The target was a bacterial nucleotidyltransferase domain-containing protein. The site addressed by the antibody Fv spanned helices, strands and loops and presented a mixture of charged, polar and hydrophobic side chains.

Target sequence: MSQISALGDLPPCTVEQINSVLRRFPEIRWVKLYGSRAMGRHRPGSDIDLAFSAPHDCSAALAGALEDLPTPYLVDVTHWESLRHEGLRRHIATVGLPWPEAHGHP

Starting Fv: VH: QVQLVQSGAEVKKPGASVKVSCKASGYTFTDDTINWVRQAPGQGLEWMGEIDIDYNSPYYDEKFQGRVTMTRDTSISTAYMELSRLRSDDTAVYYCARSTYYDSDDEYYWGQGTTVTVSS VL: DIQMTQSPSFLSASVGDRVTITCRASQSISHRLAWYQQKPEKAPKRLIYKAFRRASGVPSRFSGSGSGTEFTLTISSLQPEDFATYYCQQHRPFFSTFGQGTKLEIK

Folding the sequences together gives this model.
């Protein structure tokens, strides 16, 4: 059945709630799930770690909008283009899983 | 069980360098980051920097830039912190601590500390 | 650089009291804040991470709250073993900072 419903062991309703916020940021080029959920090392209550690409760092506004969601999960966001940590960049690039329906197109 | 075991106490003269080791066990050493934190007598905790073990990428606090070097040897699961041009106010307990930047739920484990005394 | 400022610098309280320690960040750090307890001659022990998550084995009387720039550690019913210095810590992959500490004395 749907691989989207199994993404990081997250409920489909939670994925859609996050997507509703992401759609408010059309400058986002892509979103990837990373961290323990992407690696399958998570617990049921583990955080949702998202990386996103955008021409400008909107992570503060995005984080604020995500914190307003009525979900039990903490969502952490990282702006790809401003990220200087090589280890985290390689982790996102190699382990990161594409987040569904959460991208803008040129 | 995660363990970080540090080298023993050191006494140094002003102007010398000190190199503290931190040997890791109980996890995959290359998956994580080793932080270095010091504490002068009667003072608070002071973060000095960190090193991404897999990529050998150190990140230093501005205060220590130019005097600190953080390295590692993955063949023996050991991280090192070297502080040069020592002054008497570098007298402190130096801790290493393991963290991860890609698992926000992971615990931060500390070594036992290494006392470095800088005196003439 | 992000500066972390704790208040109060020291606190005296009785067993059974509810105590609150505050930490302020110079700019938003979202929920990337931890609380540590340090007893004399011991390494720090993490109590809280991600602003409100209790670390394994930490008693339920310890709780954290806040996000953005203002954070609080609360001890709901102070015990004799809670005599210690408490630190907040901001950390991200390529830098971290500690608050200056709060000494808690039991009286």
């Amino acid at each position: 059945m749907s691989q989207i419903s199994a993404l990081g062991d997250l409920p489909p309703c939670t994925v859609e709630q996050i997507n509703s916020v992401l759609r408010r940021f059309p400058e986002i080029r892509w979103v990837k799930l990373y961290g323990s959920r992407a690696m399958g090392r998570h617990r049921p209550g583990s955080d949702i770690d998202l990386a996103f690409s955008a021409p400008h760092d909107c992570s503060a506004a995005l984080a604020g909008a995500l914190e307003d969601l009525p979900t039990p999960y903490l969502v952490d966001v990282t702006h790809w283009e401003s990220l200087r940590h090589e280890g985290l960049r390689r982790h996102i690039a190699t382990v990161g899983l594409p987040w569904p329906e959460a991208h803008g197109h040129p | 069980q995660v363990q970080l075991v540090q080298s023993g106490a050191e006494v140094k003269k002003p102007g010398a360098s000190v190199k503290v080791s931190c040997k890791a066990s109980g996890y995959t050493f290359t998956d994580d980051t080793i932080n270095w934190v010091r504490q002068a007598p009667g003072q608070g905790l002071e973060w000095m920097g960190e090193i991404d073990i897999d990529y050998n990428s150190p990140y230093y606090d501005e205060k220590f830039q130019g005097r600190v070097t953080m390295t590692r040897d993955t063949s023996i699961s050991t991280a090192y912190m070297e502080l040069s041009r020592l002054r008497s106010d570098d007298t402190a307990v130096y801790y290493c601590a393991r963290s991860t930047y890609y698992d926000s739920d992971d615990e931060y484990y500390w070594g036992q500390g290494t006392t470095v005394t800088v005196s003439s | 650089d992000i500066q972390m400022t704790q208040s109060p610098s020291f606190l005296s309280a009785s067993v059974g009291d509810r105590v609150t320690i505050t930490c302020r960040a110079s700019q938003s750090i979202s929920h990337r804040l931890a609380w540590y307890q340090q007893k004399p001659e011991k390494a720090p022990k993490r109590l809280i991470y991600k602003a409100f998550r209790r670390a394994s084995g930490v008693p339920s009387r310890f709780s954290g709250s806040g996000s953005g720039t203002e954070f609080t550690l609360t001890i709901s019913s102070l015990q004799p073993e809670d005599f210690a210095t408490y630190y907040c810590q901001q950390h991200r992959p390529f830098f971290s900072t500690f608050g200056q500490g709060t000494k808690l004395e039991i009286k």

All structures and binding effects described here were predicted by computation, and none was measured. Residues are numbered sequentially along each chain, without an antibody numbering scheme.

In the starting model, the heavy-chain loops and CDR-L3 gathered around target H85–H91, while basic light-chain residues paired with target D47 and D76. Each step was compared with the baseline, the best design up to that point, and its edits were carried forward only where stated.

Step 1, light-chain R32K in CDR-L1, was predicted to be tolerated. The arginine had formed a salt bridge with target D76 and a hydrogen bond to the backbone of target V77, whereas the lysine only grazed D76. Keeping a positive charge near the aspartate may have sufficed.

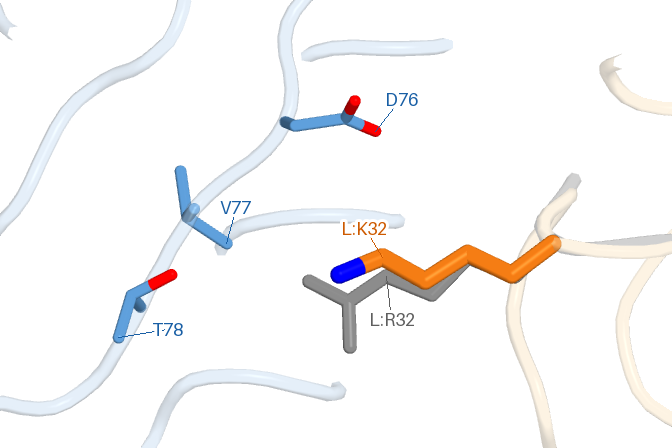
Light-chain R32K with target D76, V77 and T78, showing the old side chain in gray, the new one in orange and target residues in blue. Here and below, any dashes link polar atoms that lie close in one sampled model; the text counts only contacts that most of the models share.

Step 2, light-chain P93Y in CDR-L3, performed on a par with the baseline in silico. The proline had rested against target H85 and hydrogen-bonded to it through the backbone, while the tyrosine found no lasting partner. The contacts did not explain why this loss was tolerated.

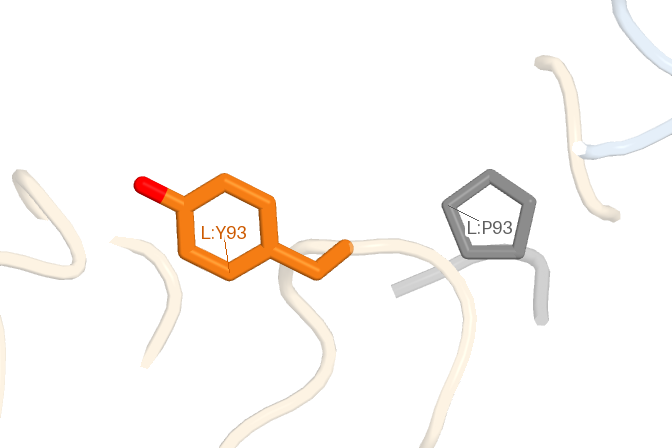
Light-chain P93Y, with the old binder superposed on the new pose and no target residue near enough to draw.

Step 3 combined heavy-chain T33S/Y55D with light-chain H31W and was predicted to be damaging. Previously, heavy-chain T33 (CDR-H1) had brushed target H85, heavy-chain Y55 (CDR-H2) had lain against target G87 and R90, and light-chain H31 (CDR-L1) against target L74 and D76. The variant could not be placed reliably on the target, so its contacts were unknown, and no single edit could be blamed.

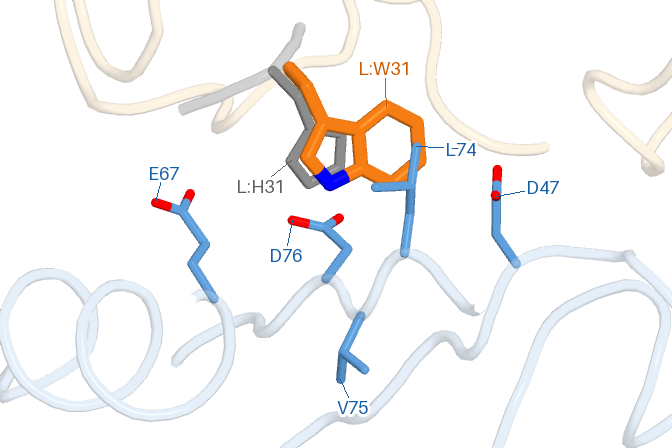
Light-chain H31W with target D47, E67, L74, V75 and D76.

Step 4, light-chain F94G in CDR-L3, was computed to be favorable and became the baseline. The phenylalanine ring had leaned on target H85, which the glycine scarcely reached, and a hydrogen bond appeared between light-chain framework S67 and target E67. Removing the ring may have let the Fv settle differently on the site.

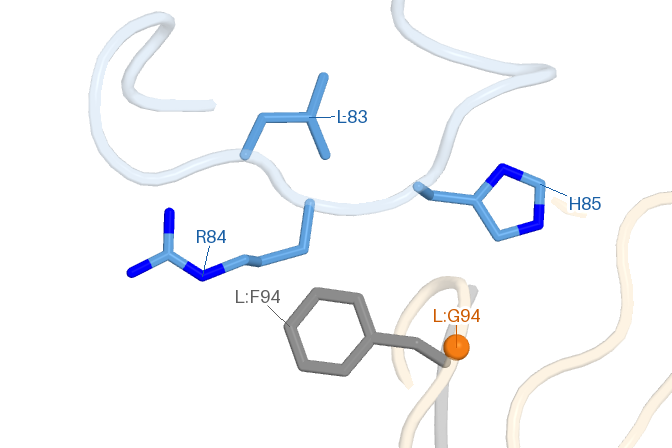
Light-chain F94G with target L83, R84 and H85.

Step 5, heavy-chain D103Q in CDR-H3, was expected to leave affinity essentially unchanged. An aspartate close to the like-charged target D47 gave way to a neutral amide that skimmed target S36, M39 and R41. The light chain gained hydrogen bonds to target E67 and T78, but heavy-chain Y101 lost its packing against target G87 and L88, as did light-chain H31 against target D76. These changes may have cancelled out.

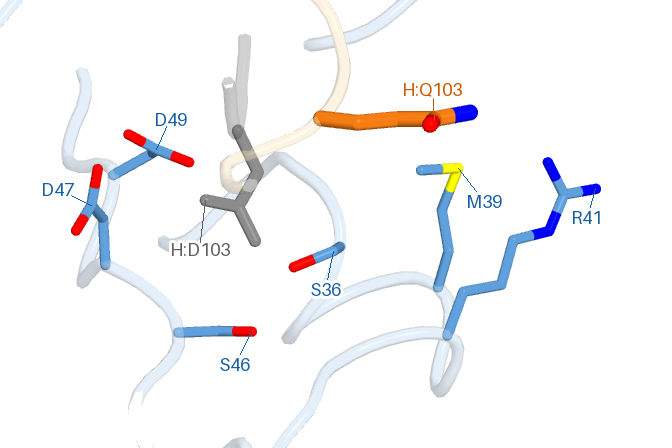
Heavy-chain D103Q with target S36, M39, R41, S46, D47 and D49.

In step 6, light-chain F52L in CDR-L2 was computed to be neutral. Both side chains made only marginal contact with target L74, consistent with a peripheral position. New heavy-chain contacts with target S46, D47 and E86 brought no net benefit.

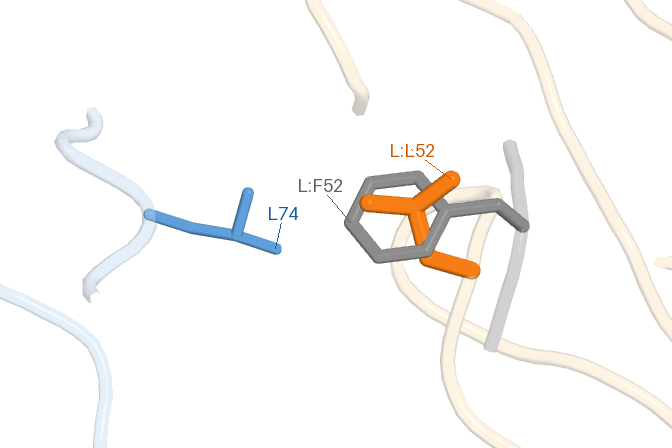
Light-chain F52L with target L74.

Step 7, light-chain P93G, underperformed in silico. The proline in this baseline sat against target H85 and L88, whereas the glycine kept only a trace of the H85 contact. Heavy-chain D52 and Y55 also lost packing against target H85 and G87, respectively, although hydrogen bonds formed elsewhere. Since tyrosine had been tolerated here before step 4, the cost may have come from two consecutive glycines loosening CDR-L3, more than from the lost proline contacts.

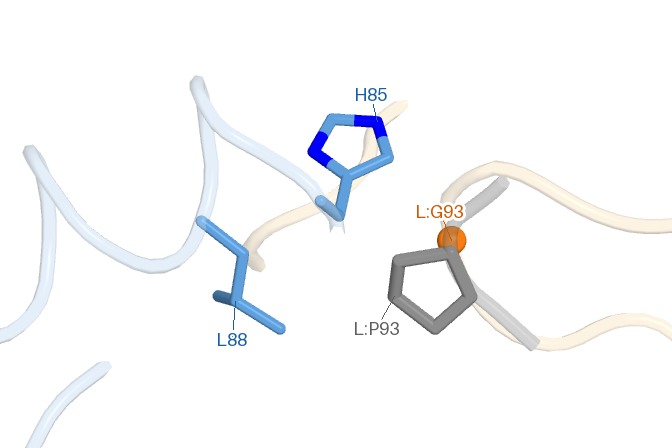
Light-chain P93G with target H85 and L88.

Step 8, light-chain H31D, was expected to reduce affinity sharply. The histidine had contacted target L74 and D76, but the aspartate hardly reached L74. Light-chain R32 lost its hydrogen bond to the target V77 backbone, light-chain R53 its salt bridge with target D47, and light-chain S67 its hydrogen bond to target E67. A carboxylate near target E67 and D76 was probably repelled, disturbing the surrounding interface.

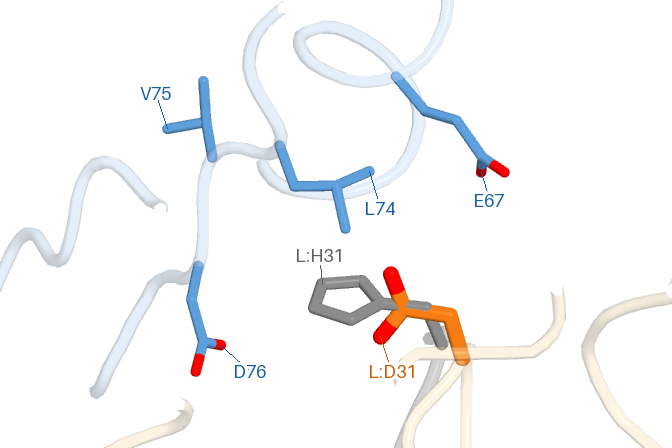
Light-chain H31D with target E67, L74, V75 and D76.

In step 9, heavy-chain Y59I in CDR-H2 was predicted to be tolerated. Isoleucine preserved the packing against target H85 and added target R84, but gave up the tyrosine's hydrogen bond to the target E86 backbone. Heavy-chain S57 also lost its bond to target E86. New hydrogen bonds, including those from heavy-chain T33 and E50 to target H85, may have compensated.

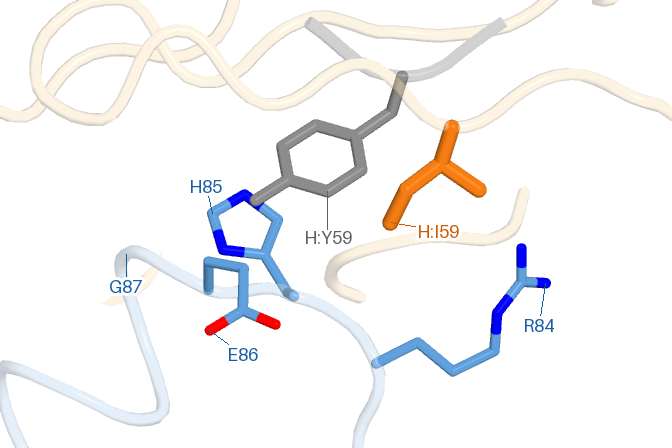
Heavy-chain Y59I with target R84, H85, E86 and G87.

Step 10, heavy-chain Y55E, made little difference in silico. The glutamate lay against target G87 and R90, as the tyrosine had, and formed a salt bridge with R90. It also pressed close to target E86, so repulsion plausibly offset the attraction.

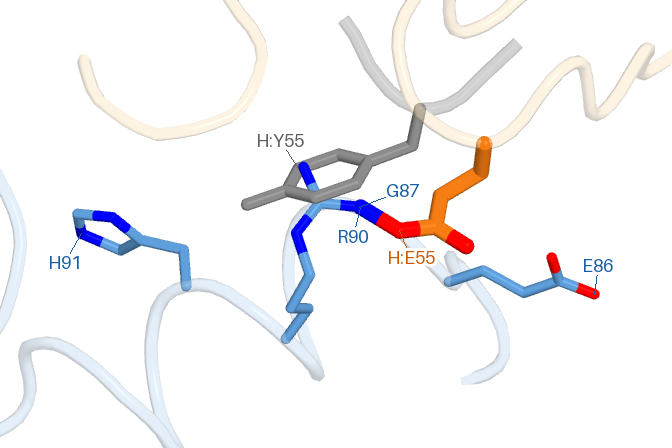
Heavy-chain Y55E with target E86, G87, R90 and H91.

Step 11 combined heavy-chain N56D with light-chain S30L/H31R and was predicted to be advantageous, so all three edits entered the baseline. Heavy-chain position 56, in CDR-H2, had no persistent contact before or after. In CDR-L1, a serine that had only skirted target A63 and E67 became a leucine resting on target S59 and A60. The new arginine retained the histidine's contact with target L74 and exchanged packing against target D76 for a salt bridge with target E67. Light-chain R32 also gained a hydrogen bond to target T78. Taken with step 8, this suggested that the acidic patch suited a positive charge, although the arginine's contribution was not isolated.

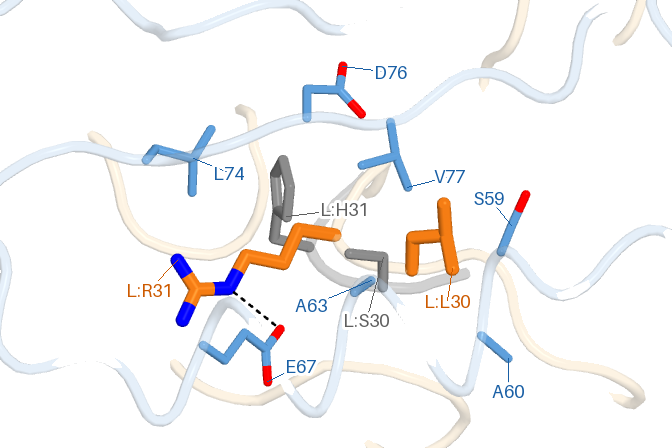
Light-chain S30L/H31R with target S59, A60, A63, E67, L74, D76 and V77.

Step 12 combined heavy-chain Y55L/D105E with light-chain R32K and was computed to be unfavorable. The leucine contacted target E86 and R90 in place of G87 and R90, and heavy-chain D52 lost its hold on target H85 and G87. In CDR-H3, the glutamate kept the aspartate's salt bridge with target R43 but traded a hydrogen bond to target S46 for one to the target D47 backbone, near that residue's negative charge. The lysine lost the arginine's polar links to target D76, V77 and T78. It had been tolerated alone on an earlier baseline, and the cost here could not be assigned to one edit.

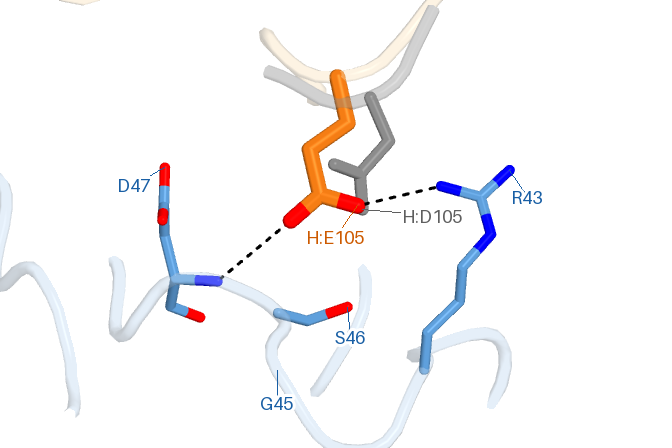
Heavy-chain D105E with target R43, G45, S46 and D47.

Step 13, heavy-chain T33D in CDR-H1, outperformed the baseline in silico and replaced it. The threonine had made no consistent contact, whereas the aspartate hydrogen-bonded to target H85. A carboxylate is a good acceptor for an imidazole NH, which offered a likely explanation. Light-chain L30 also gained contact with target A63.

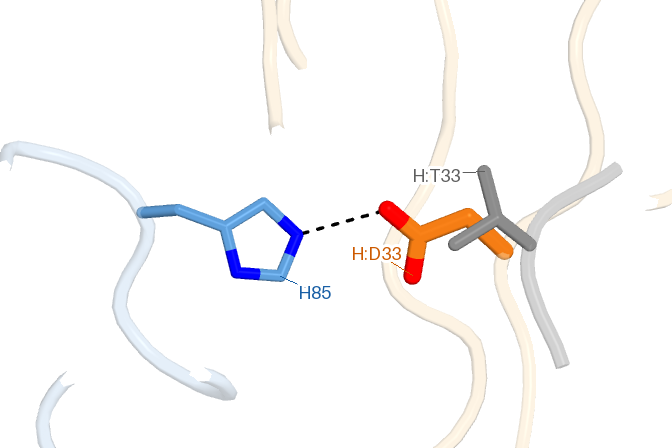
Heavy-chain T33D with target H85.

In step 14, light-chain F52I was expected neither to enhance nor to reduce affinity appreciably. The phenylalanine had no stable contact in this baseline, while the isoleucine reached target L74, and light-chain R53 gained a hydrogen bond to the target G45 backbone. As in step 6, the choice of hydrophobic side chain here seemed to matter little.

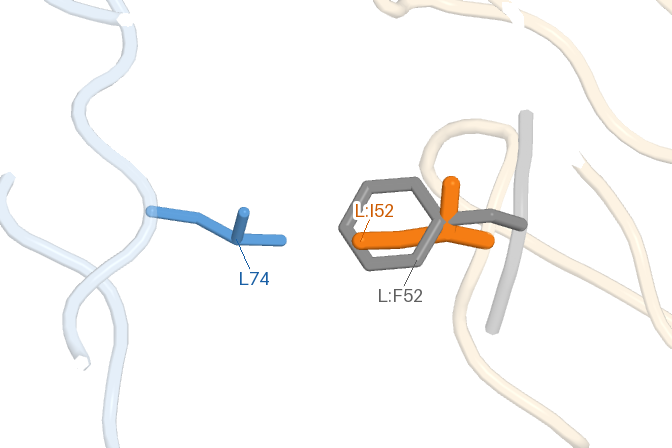
Light-chain F52I with target L74.

Step 15 combined heavy-chain Y55L with light-chain R32K/R92G and was predicted to be damaging. The leucine kept contact with target E86 and R90 but lost G87, and the lysine gave up the salt bridge with target D76 and the bond to the target V77 backbone. Light-chain position 92, in CDR-L3, did not engage the target consistently in either form. Heavy-chain S104 lost its hydrogen bond to target D47. The leucine and lysine edits were shared with step 12, which cast suspicion on the pair without isolating either.

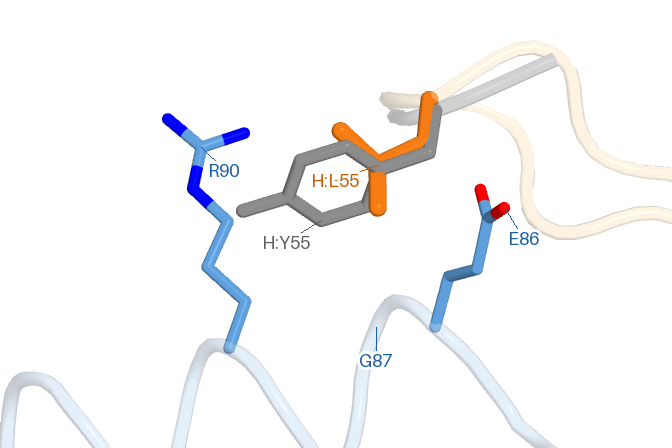
Heavy-chain Y55L with target E86, G87 and R90.

Step 16, heavy-chain E107L in CDR-H3, was computed to be neutral. Neither side chain made lasting contact with the target, which probably explained the indifference. Elsewhere, gains such as a hydrogen bond from heavy-chain Y102 to target R41 accompanied losses such as the salt bridge from light-chain K50 to target D76.

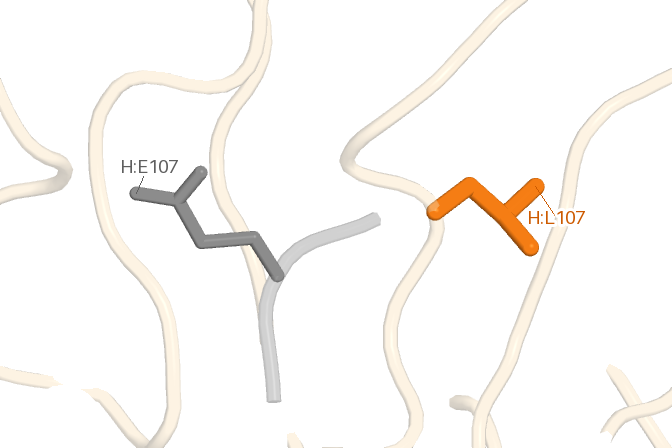
Heavy-chain E107L, with the old binder superposed on the new pose and no target residue near enough to draw.

The best design was the baseline set in step 13, carrying heavy-chain T33D/N56D and light-chain S30L/H31R/F94G. It far outperformed the starting Fv in silico, and its interface was modelled with confidence.

Final Fv: VH: QVQLVQSGAEVKKPGASVKVSCKASGYTFTDDDINWVRQAPGQGLEWMGEIDIDYDSPYYDEKFQGRVTMTRDTSISTAYMELSRLRSDDTAVYYCARSTYYDSDDEYYWGQGTTVTVSS VL: DIQMTQSPSFLSASVGDRVTITCRASQSILRRLAWYQQKPEKAPKRLIYKAFRRASGVPSRFSGSGSGTEFTLTISSLQPEDFATYYCQQHRPGFSTFGQGTKLEIK

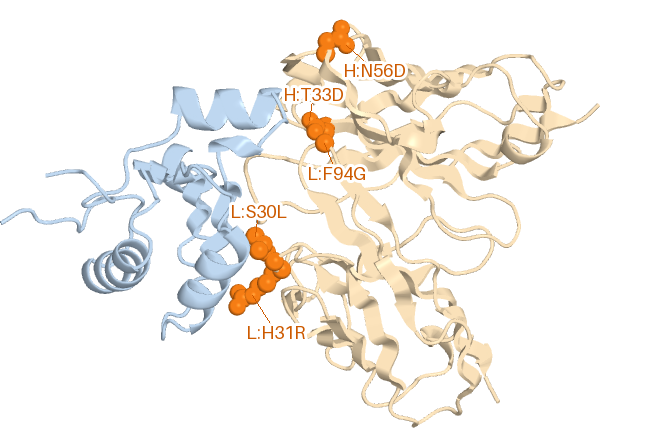
The final complex, with the target in pale blue, the binder in pale orange and the side chains that differ from the start as orange spheres.

Overall, the predictions favored a binder that met target D47, E67 and D76 with basic side chains, supplied here by light-chain R31, R32, K50 and R53, with light-chain L30 covering target S59 and A63 nearby. Around target H85–H91, they favored a hydrogen-bond acceptor at heavy-chain position 33, proline over glycine at light-chain position 93, and glycine over phenylalanine at light-chain position 94. Heavy-chain D52, Y55, Y59, Y101 and Y102 provided further packing there, although glutamate at 55 and isoleucine at 59 were tolerated. Light-chain position 52 and heavy-chain positions 103 and 107 accepted the substitutions tried without benefit. The predictions argued most strongly against aspartate at light-chain position 31, and also against consecutive glycines at light-chain positions 93 and 94 and combinations containing both heavy-chain Y55L and light-chain R32K.